# Substitutions in a minibinder against a rhodanese domain-containing protein

The target is a rhodanese domain-containing protein from a Marinimicrobia bacterium.

Target sequence: MGNAQTMQKISFEDMQIAIKNKESYIIINTLPEGEQFCLIFNSIHCSREEALINNHIRGTKQVKIIVYGRNSNDEKIYKKYQQLMQLGFLNVYVYMGGLFEWLLLQDIYGFDEFPTTQKQLDFLKYKPPQRLNVSLLEY

Starting binder sequence: SRAKAIKRFGKLSVKELIAELEQRANAARQVPKEDRPLFLVSFGIQRIVFEQKGSKEGVDLADRYIKEFQ

Computed backbone of the complex, before any changes:
Amino acid sequence: MGNAQTMQKISFEDMQIAIKNKESYIIINTLPEGEQFCLIFNSIHCSREEALINNHIRGTKQVKIIVYGRNSNDEKIYKKYQQLMQLGFLNVYVYMGGLFEWLLLQDIYGFDEFPTTQKQLDFLKYKPPQRLNVSLLEY
Amino acid sequence: SRAKAIKRFGKLSVKELIAELEQRANAARQVPKEDRPLFLVSFGIQRIVFEQKGSKEGVDLADRYIKEFQ
């Protein structure tokens, strides 16, 4: 049984609350450094993550941290969650839908409901990989 | 909210709404089955808007995609 089974998962509605209360949350992502162009609004660019986390390691570790990734299959979410828990942070949450779900919801309901730092209309760029068609994946 | 999505899609012409529907159906084909529920929500909202605009063609097309991706 891995620690992933104990992750505190939150909904897109919880994310909508968190981005409106940026003073109360540190929102970080697991996207590669070269893919930080479009992030969920009020989330931290990956270049700022280490400094912010290190600043809180020496304190009470009661800050609320939200982690999201590319999509629901992003394995880096689990690794980041485990790292934060091992550092002793008390309030770590995971938005499993990730940027893919957020952009799909933005496409349906609008930018104002699901804001991002930039507009990215091609939400398929972030889709989960297909697994049942292995021969195509080898291309 | 569903009401805001209906209002937003309602600003599109029938022709534009059909193009959006085709785009979303094509996108739905490219994602795993477990990620398709939000596309079904979108198709349902577009169907409502086609009904409001009196487009039988649009309603029938939306119904076909709903059936395809269920």

All structures and binding outcomes described here come from computation, not from experiment.

## Helix 1 and the neighboring contacts

Design 1 combines R2P in binder helix 1 with L38Q in helix 3. R2 only grazes target Y109, whereas L38 rests against target L104 and L105. The pair is predicted to render the binder far less potent at binding the target. No reliable pose emerges. A polar amide probably suits the two leucines poorly, although the proline may also contribute.

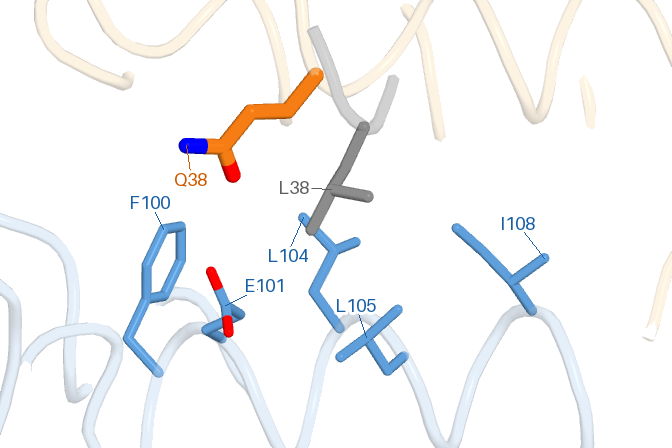
Binder L38Q, laid onto the earlier pose near target L104, L105 and I108, with the old side chain gray, the new one orange and target residues blue. These views use one predicted model apiece and draw its polar contacts as dashes; the discussion ignores those that don't recur across predictions.

Design 2 carries R8H and L38V. In helix 1, R8 hydrogen-bonds to the backbone of target D107 and I108, while L38 covers the target leucine pair. The double substitution sharply reduces predicted affinity for the target. The binder cannot be placed with confidence, perhaps because both new side chains are too short to reach the original partners.

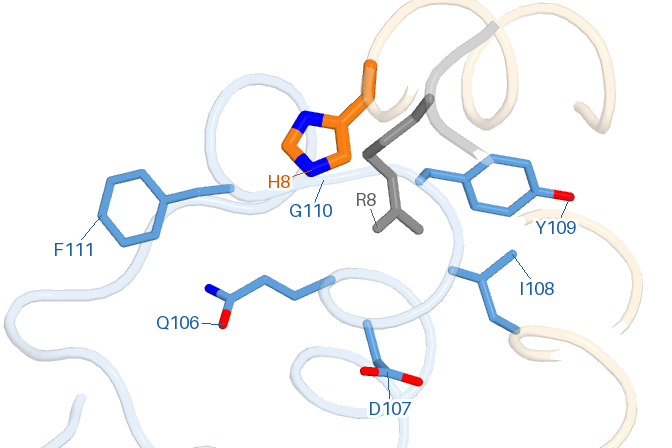
Binder R8H beside target D107, I108 and Y109.

Design 3 makes one substitution, F9G, at a helix 1 position that brushes target I108. With this variant, binding is expected to decrease greatly relative to the running best. The pose is uncertain, and so faint a contact hardly explains the loss. Removing a large ring and introducing a flexible glycine may destabilize the binder itself.

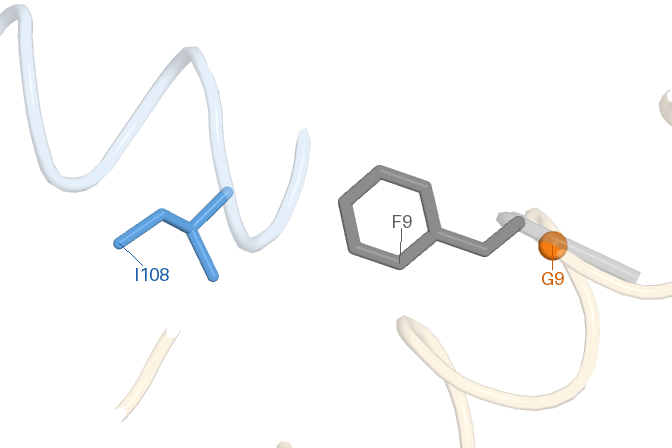
Binder F9G, laid onto the earlier pose, with target I108.

Design 4 pairs S1V with Q30N. The N-terminal S1 scarcely meets target Y109, while Q30, in helix 2, lies against target K127 and makes a backbone hydrogen bond to it. For this binder, the pair is predicted to hinder binding severely. No dependable complex results. The shorter asparagine may lose packing against target K127, but its effect cannot be separated from that of S1V.

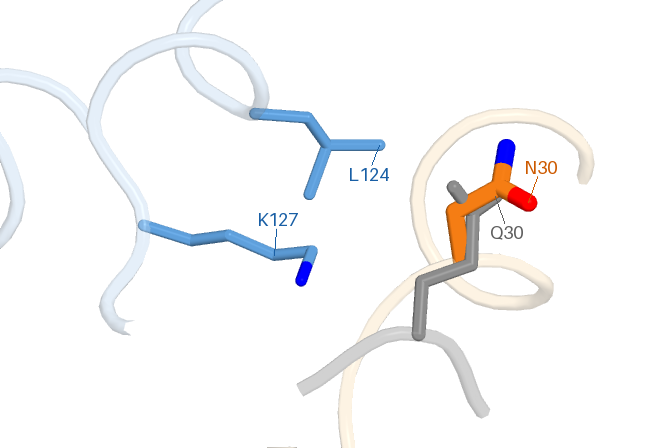
Binder Q30N with target L124 and K127.

Design 5 introduces S1Y and R8Y, replacing the serine at the edge of target Y109 and the arginine bonded to the target backbone. Our model suggests that these substitutions strongly hinder recognition of the target. The binding geometry is unresolved. Tyrosine probably cannot reproduce the way arginine offers several hydrogen-bond donors to backbone carbonyls.

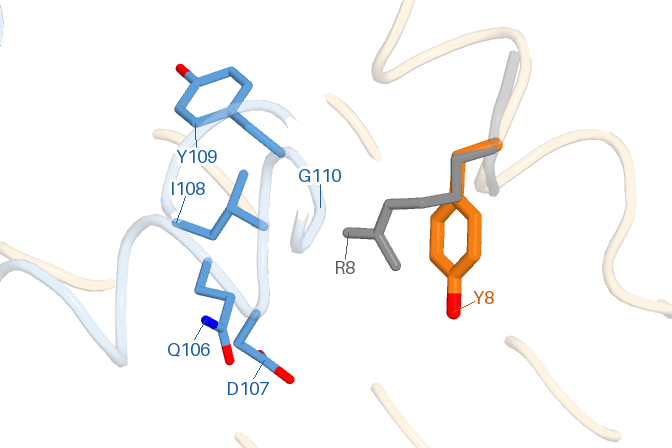
Binder R8Y, laid onto the earlier pose, near target D107, I108 and Y109.

Design 6 tests R8F with P32W. R8 bonds to target D107 and I108, and P32, in the loop between helices 2 and 3, sits against target P128. In the prediction, the two changes render the binder much less potent at binding the target. No trustworthy pose is found. The phenylalanine ring has no hydrogen-bond donor, and tryptophan may crowd or loosen the loop.

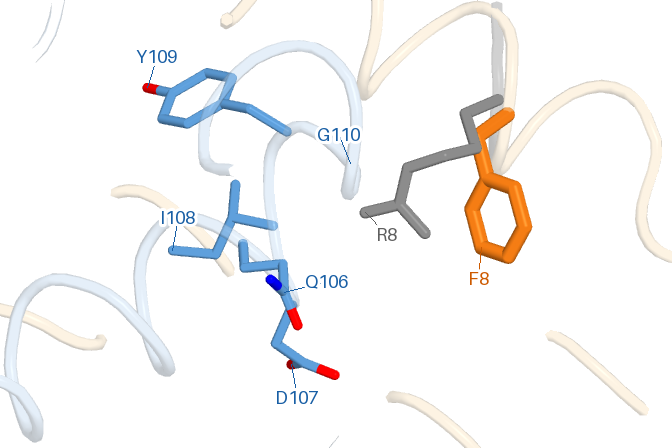
Binder R8F, laid onto the earlier pose, beside target D107, I108 and G110.

Design 7 contains S1L and A5V. S1 has only a glancing contact with target Y109, but A5, in helix 1, nestles against target I108 and Y109. The substitutions greatly reduce computed affinity for the target. The binder has no settled placement. Valine may be too bulky for this close approach and favors helices less than alanine does, though S1L could share the responsibility.

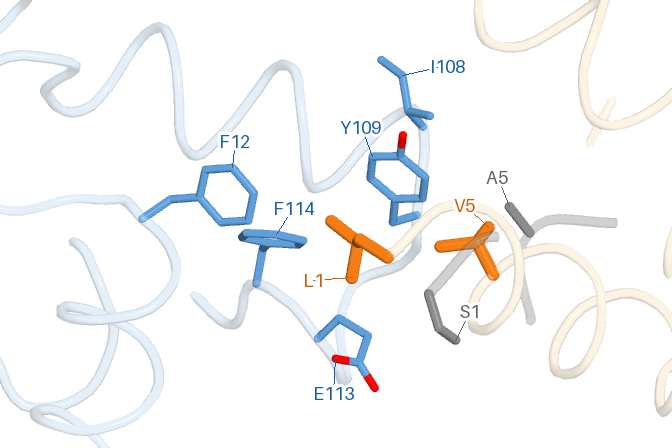
Binder S1L and A5V with target I108, Y109 and E113.

Design 8 changes adjacent residues through R8N and F9M. R8 bonds to the backbone of target D107 and I108, and F9 lightly touches the latter. For this variant, binding is expected to fall far below that of the running best. No credible pose appears. Asparagine can donate hydrogen bonds but probably lacks the reach, and methionine may fill the ring's space poorly.

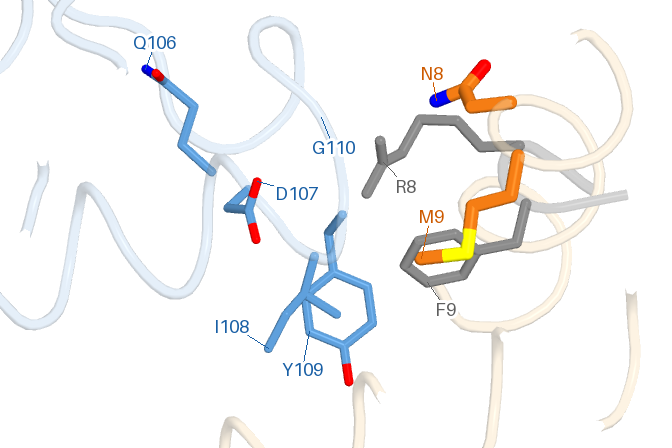
Binder R8N and F9M near target D107, I108 and Y109.

Design 9 makes R8E alone, isolating the residue that bonds to the backbone of target D107 and I108. For this binder, R8E hinders predicted binding severely, and the starting sequence remains the running best. The pose is again uncertain. Glutamate cannot donate to carbonyls and may be repelled by target D107. A need for a long, positively charged donor would fit all the position 8 variants.

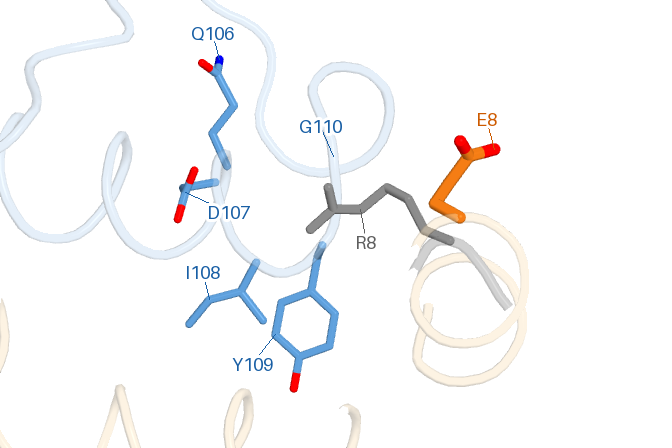
Binder R8E with target Q106, D107 and I108.

## Helix 3 and the hydrophobic patch

Design 10 combines R2E with P37D and S42M in helix 3. R2 grazes target Y109, P37 has no persistent target contact, and S42 lies against target I108. Our model suggests that the combination greatly enhances recognition of the target, and all three substitutions pass into the running best.

M42 keeps the contact with target I108, while E2 remains marginal and D37 has no steady partner. Elsewhere, binder R24, Q30 and L38 gain packing against target F123, L124 and I108, respectively. Methionine plausibly covers the isoleucine better than serine does, and replacing the proline may adjust helix 3, but neither effect is isolated.

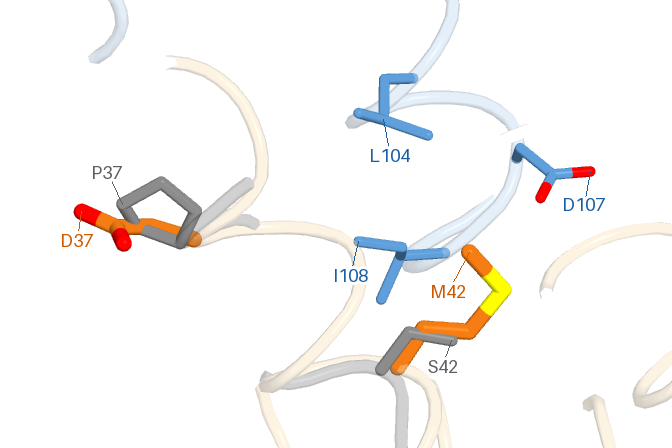
Binder S42M and P37D with target L104, D107 and I108.

Design 11 applies R36N and M42K to helix 3 of this new running best. R36 skims target Q130, and M42 covers target I108. The pair is predicted to render the binder far less potent at binding the target. A reliable pose is lost. Placing a lysine charge against isoleucine is a likely cost, with an unknown contribution from R36N.

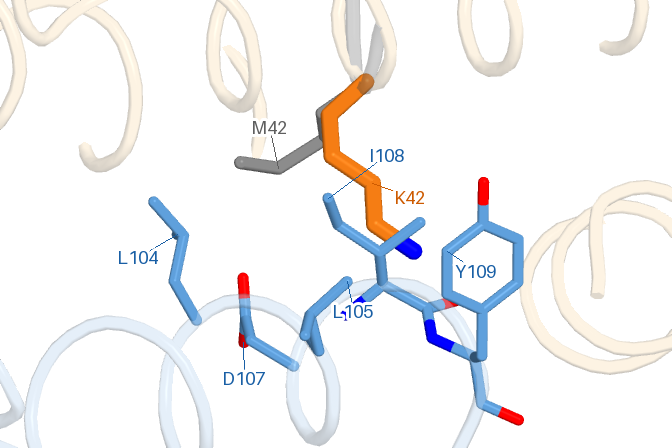
Binder M42K, laid onto the earlier pose, near target L104, I108 and Y109.

Design 12 joins F9M to L38I. F9 just reaches target D107 and I108, while L38 contacts target L104, L105 and I108. The double substitution markedly reduces modelled affinity for the target, and it leaves no well-defined complex. Isoleucine preserves hydrophobicity but branches closer to the backbone, so shape may matter here. Loss of the F9 ring is an equally possible cause.

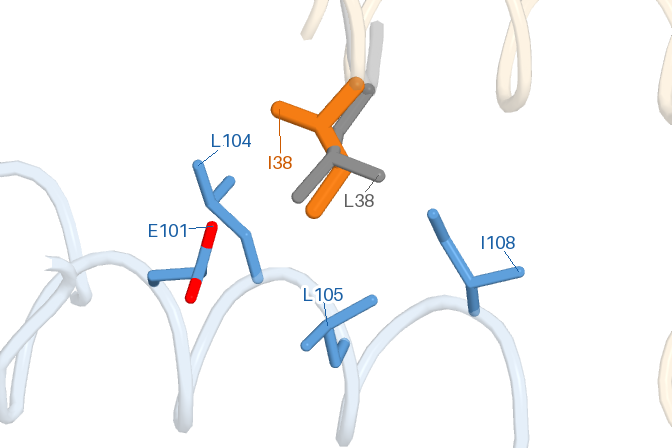
Binder L38I with target L104, L105 and I108.

Design 13 carries R8A, R24K and M42S. R8 bonds to the target backbone, R24 in helix 2 forms a salt bridge with target D107 and leans on target F123, and M42 meets target I108. Once these changes are made, binding is expected to decrease steeply relative to the running best. The binder's position is undetermined. Alanine cannot make the arginine's hydrogen bonds and serine offers little nonpolar surface, so the result does not show whether lysine alone could serve at position 24.

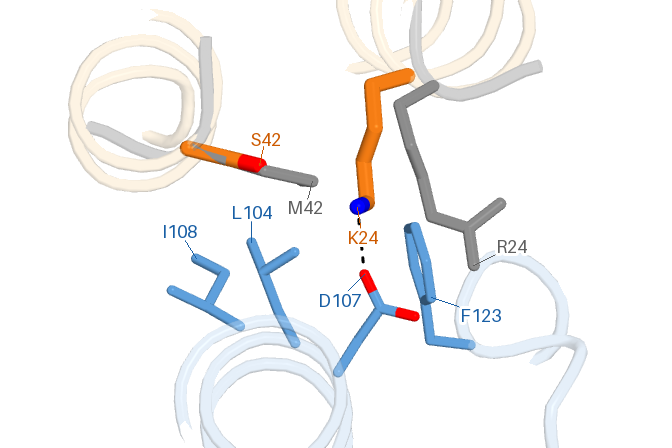
Binder R24K and M42S with target D107, I108 and F123.

## Helix 2 and the rim of the interface

Design 14 introduces K4R and Q30L. K4, in helix 1, lies along target E113 and forms a salt bridge with it. Q30 touches target L124 and K127, with a backbone hydrogen bond to the latter. For this binder, the pair is predicted to help binding, and both substitutions are carried forward.

R4 retains the packing and the salt bridge. L30 keeps the backbone bond but not the glutamine's packing. The contacts do not explain the gain, although arginine's broad charged group may pair more favorably with target E113.

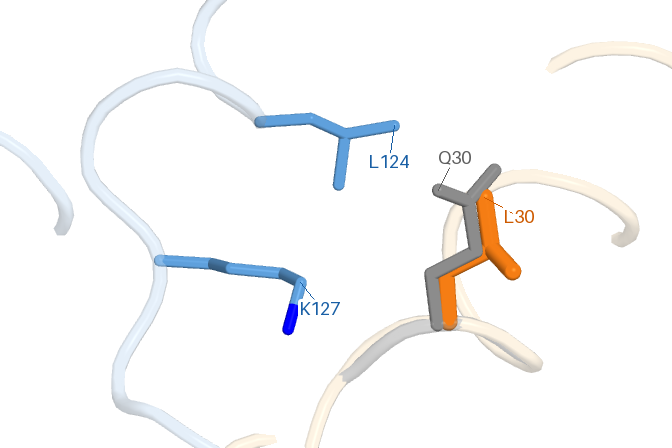
Binder Q30L beside target L124 and K127.

Design 15 tests F9L and P32N. F9 lies at the fringe of target D107 and I108, and the loop residue P32 rests on target P128 and Q130. Our model suggests that these substitutions strongly hinder recognition of the target.

L9 has no lasting target contact, and N32 merely brushes target N73. Binder I45 gains packing against target Y109, but binder A5, R8 and R24 lose theirs against target I108, Y109 and F123, respectively. Such widespread changes suggest that the binder shifts, perhaps through a looser loop or altered support for helix 1.

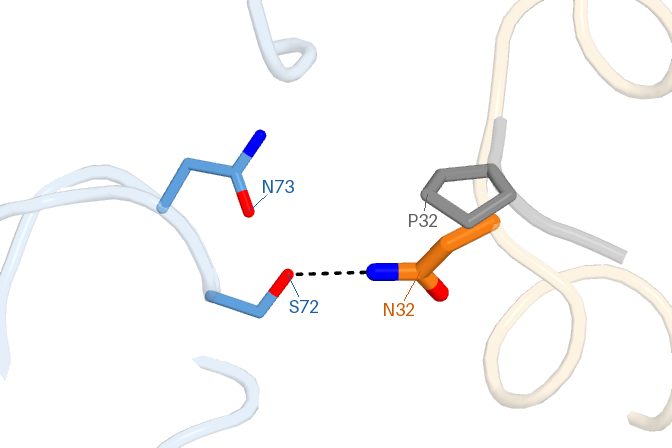
Binder P32N, with the old binder laid onto the new pose, near target S72 and N73.

Design 16 makes the single substitution E20L, at a helix 2 position with no consistent target contact. E20L is predicted to render the binder more potent at binding the target, and it joins the running best. L20 also lacks a steady partner on the target. Binder S1 gains a hydrogen bond to target E113, while binder P32 loses its packing against target Q130. The benefit is probably indirect, for example through a more stable helix or less negative charge near an acidic part of the target.

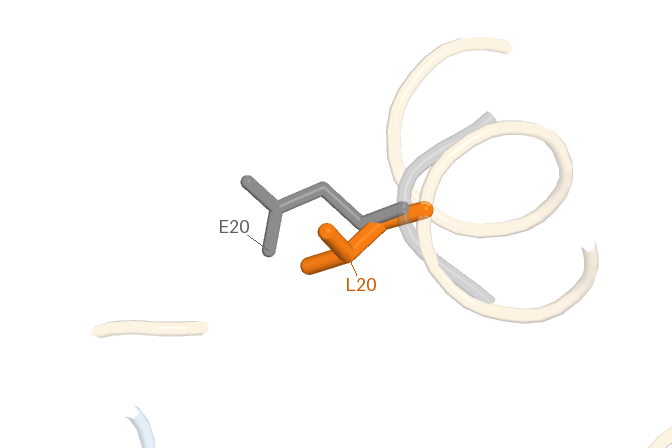
Binder E20L, with no target residue close enough to be drawn.

Design 17 places two aromatic residues in helix 2, through A27F and L30Y. A27 fits against target F123 and L124, and L30 now touches target K127 as well as making the backbone bond to it. The substitutions greatly reduce predicted affinity for the target. F27 and Y30 keep the same partners, so the contacts do not account for the decline. One or both rings may be too bulky for the helix to sit closely.

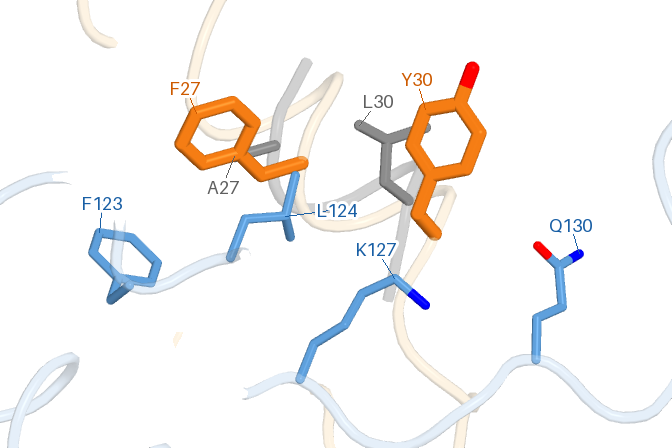
Binder L30Y and A27F with target F123, L124, K127 and Q130.

Design 18 combines the reversion L30Q with Q46M in helix 3. L30 contacts target K127, and Q46 has no stable contact with the target. With this variant, binding is expected to increase relative to the running best, and both substitutions are kept.

Q30 lies against target L124 and K127 and makes backbone hydrogen bonds to target K127 and Q130. Binder P32 regains target Q130, binder V31 loses target K127, and M46 has no steady target partner. Glutamine may suit this partly polar rim, or M46 may help from within the binder. Position 30 changes in opposite directions in designs 14 and 18, each time with a second substitution, so neither gain can be assigned to it.

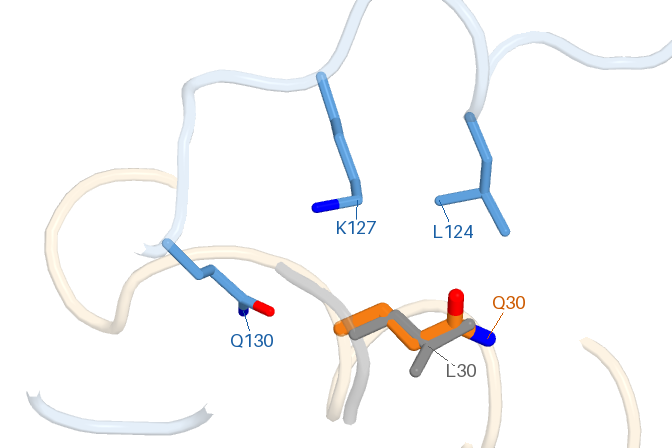
Binder L30Q with target L124, K127 and Q130.

## The whole interface

Design 18 is the best overall, with a confidently modelled interface and far better predicted binding than the start. It carries R2E, K4R, E20L, P37D, S42M and Q46M.

Final binder sequence: SEARAIKRFGKLSVKELIALLEQRANAARQVPKEDRDLFLVMFGIMRIVFEQKGSKEGVDLADRYIKEFQ

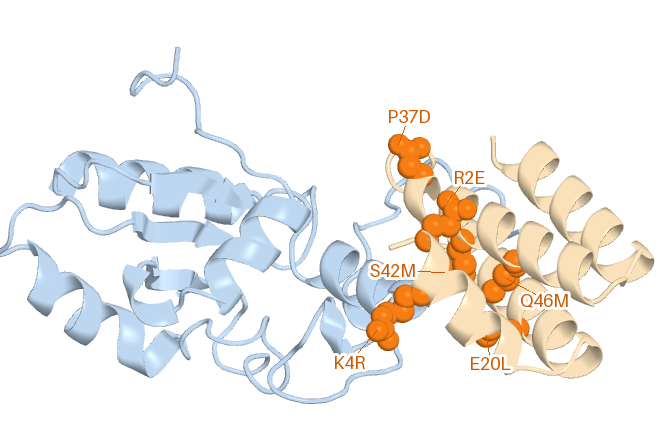
The final complex, with the target pale blue, the binder pale orange and side chains that differ from the start shown as orange spheres.

The predictions favor a binder that covers the target's nonpolar helical surface with closely fitted hydrophobic side chains. Binder L38 meets target L104 and L105, binder F39 meets target L104 and F123, and binder M42 and I45 meet target I108 and Y109, respectively. Small residues appear to suit the close approaches, with binder A5 against target I108 and Y109 and binder A27 against target F123 and L124.

Around this surface, the predictions favor long, positively charged side chains. The clearest case is binder R8, which bonds to the backbone of target D107 and I108. Binder R24 and R4 add salt bridges to target D107 and E113. At the other end of the site, binder Q30 and P32 engage the target loop from K127 to Q130, and binder D35 hydrogen-bonds to target S72. Single substitutions also support phenylalanine at binder position 9 and leucine at position 20, despite little or no target contact.

The predictions disfavor replacing binder R8 or F9. On the less certain evidence of combined substitutions, they also disfavor polar or beta-branched residues at binder position 38, lysine at 42, added bulk at 5 or 27, and loss of the proline at 32.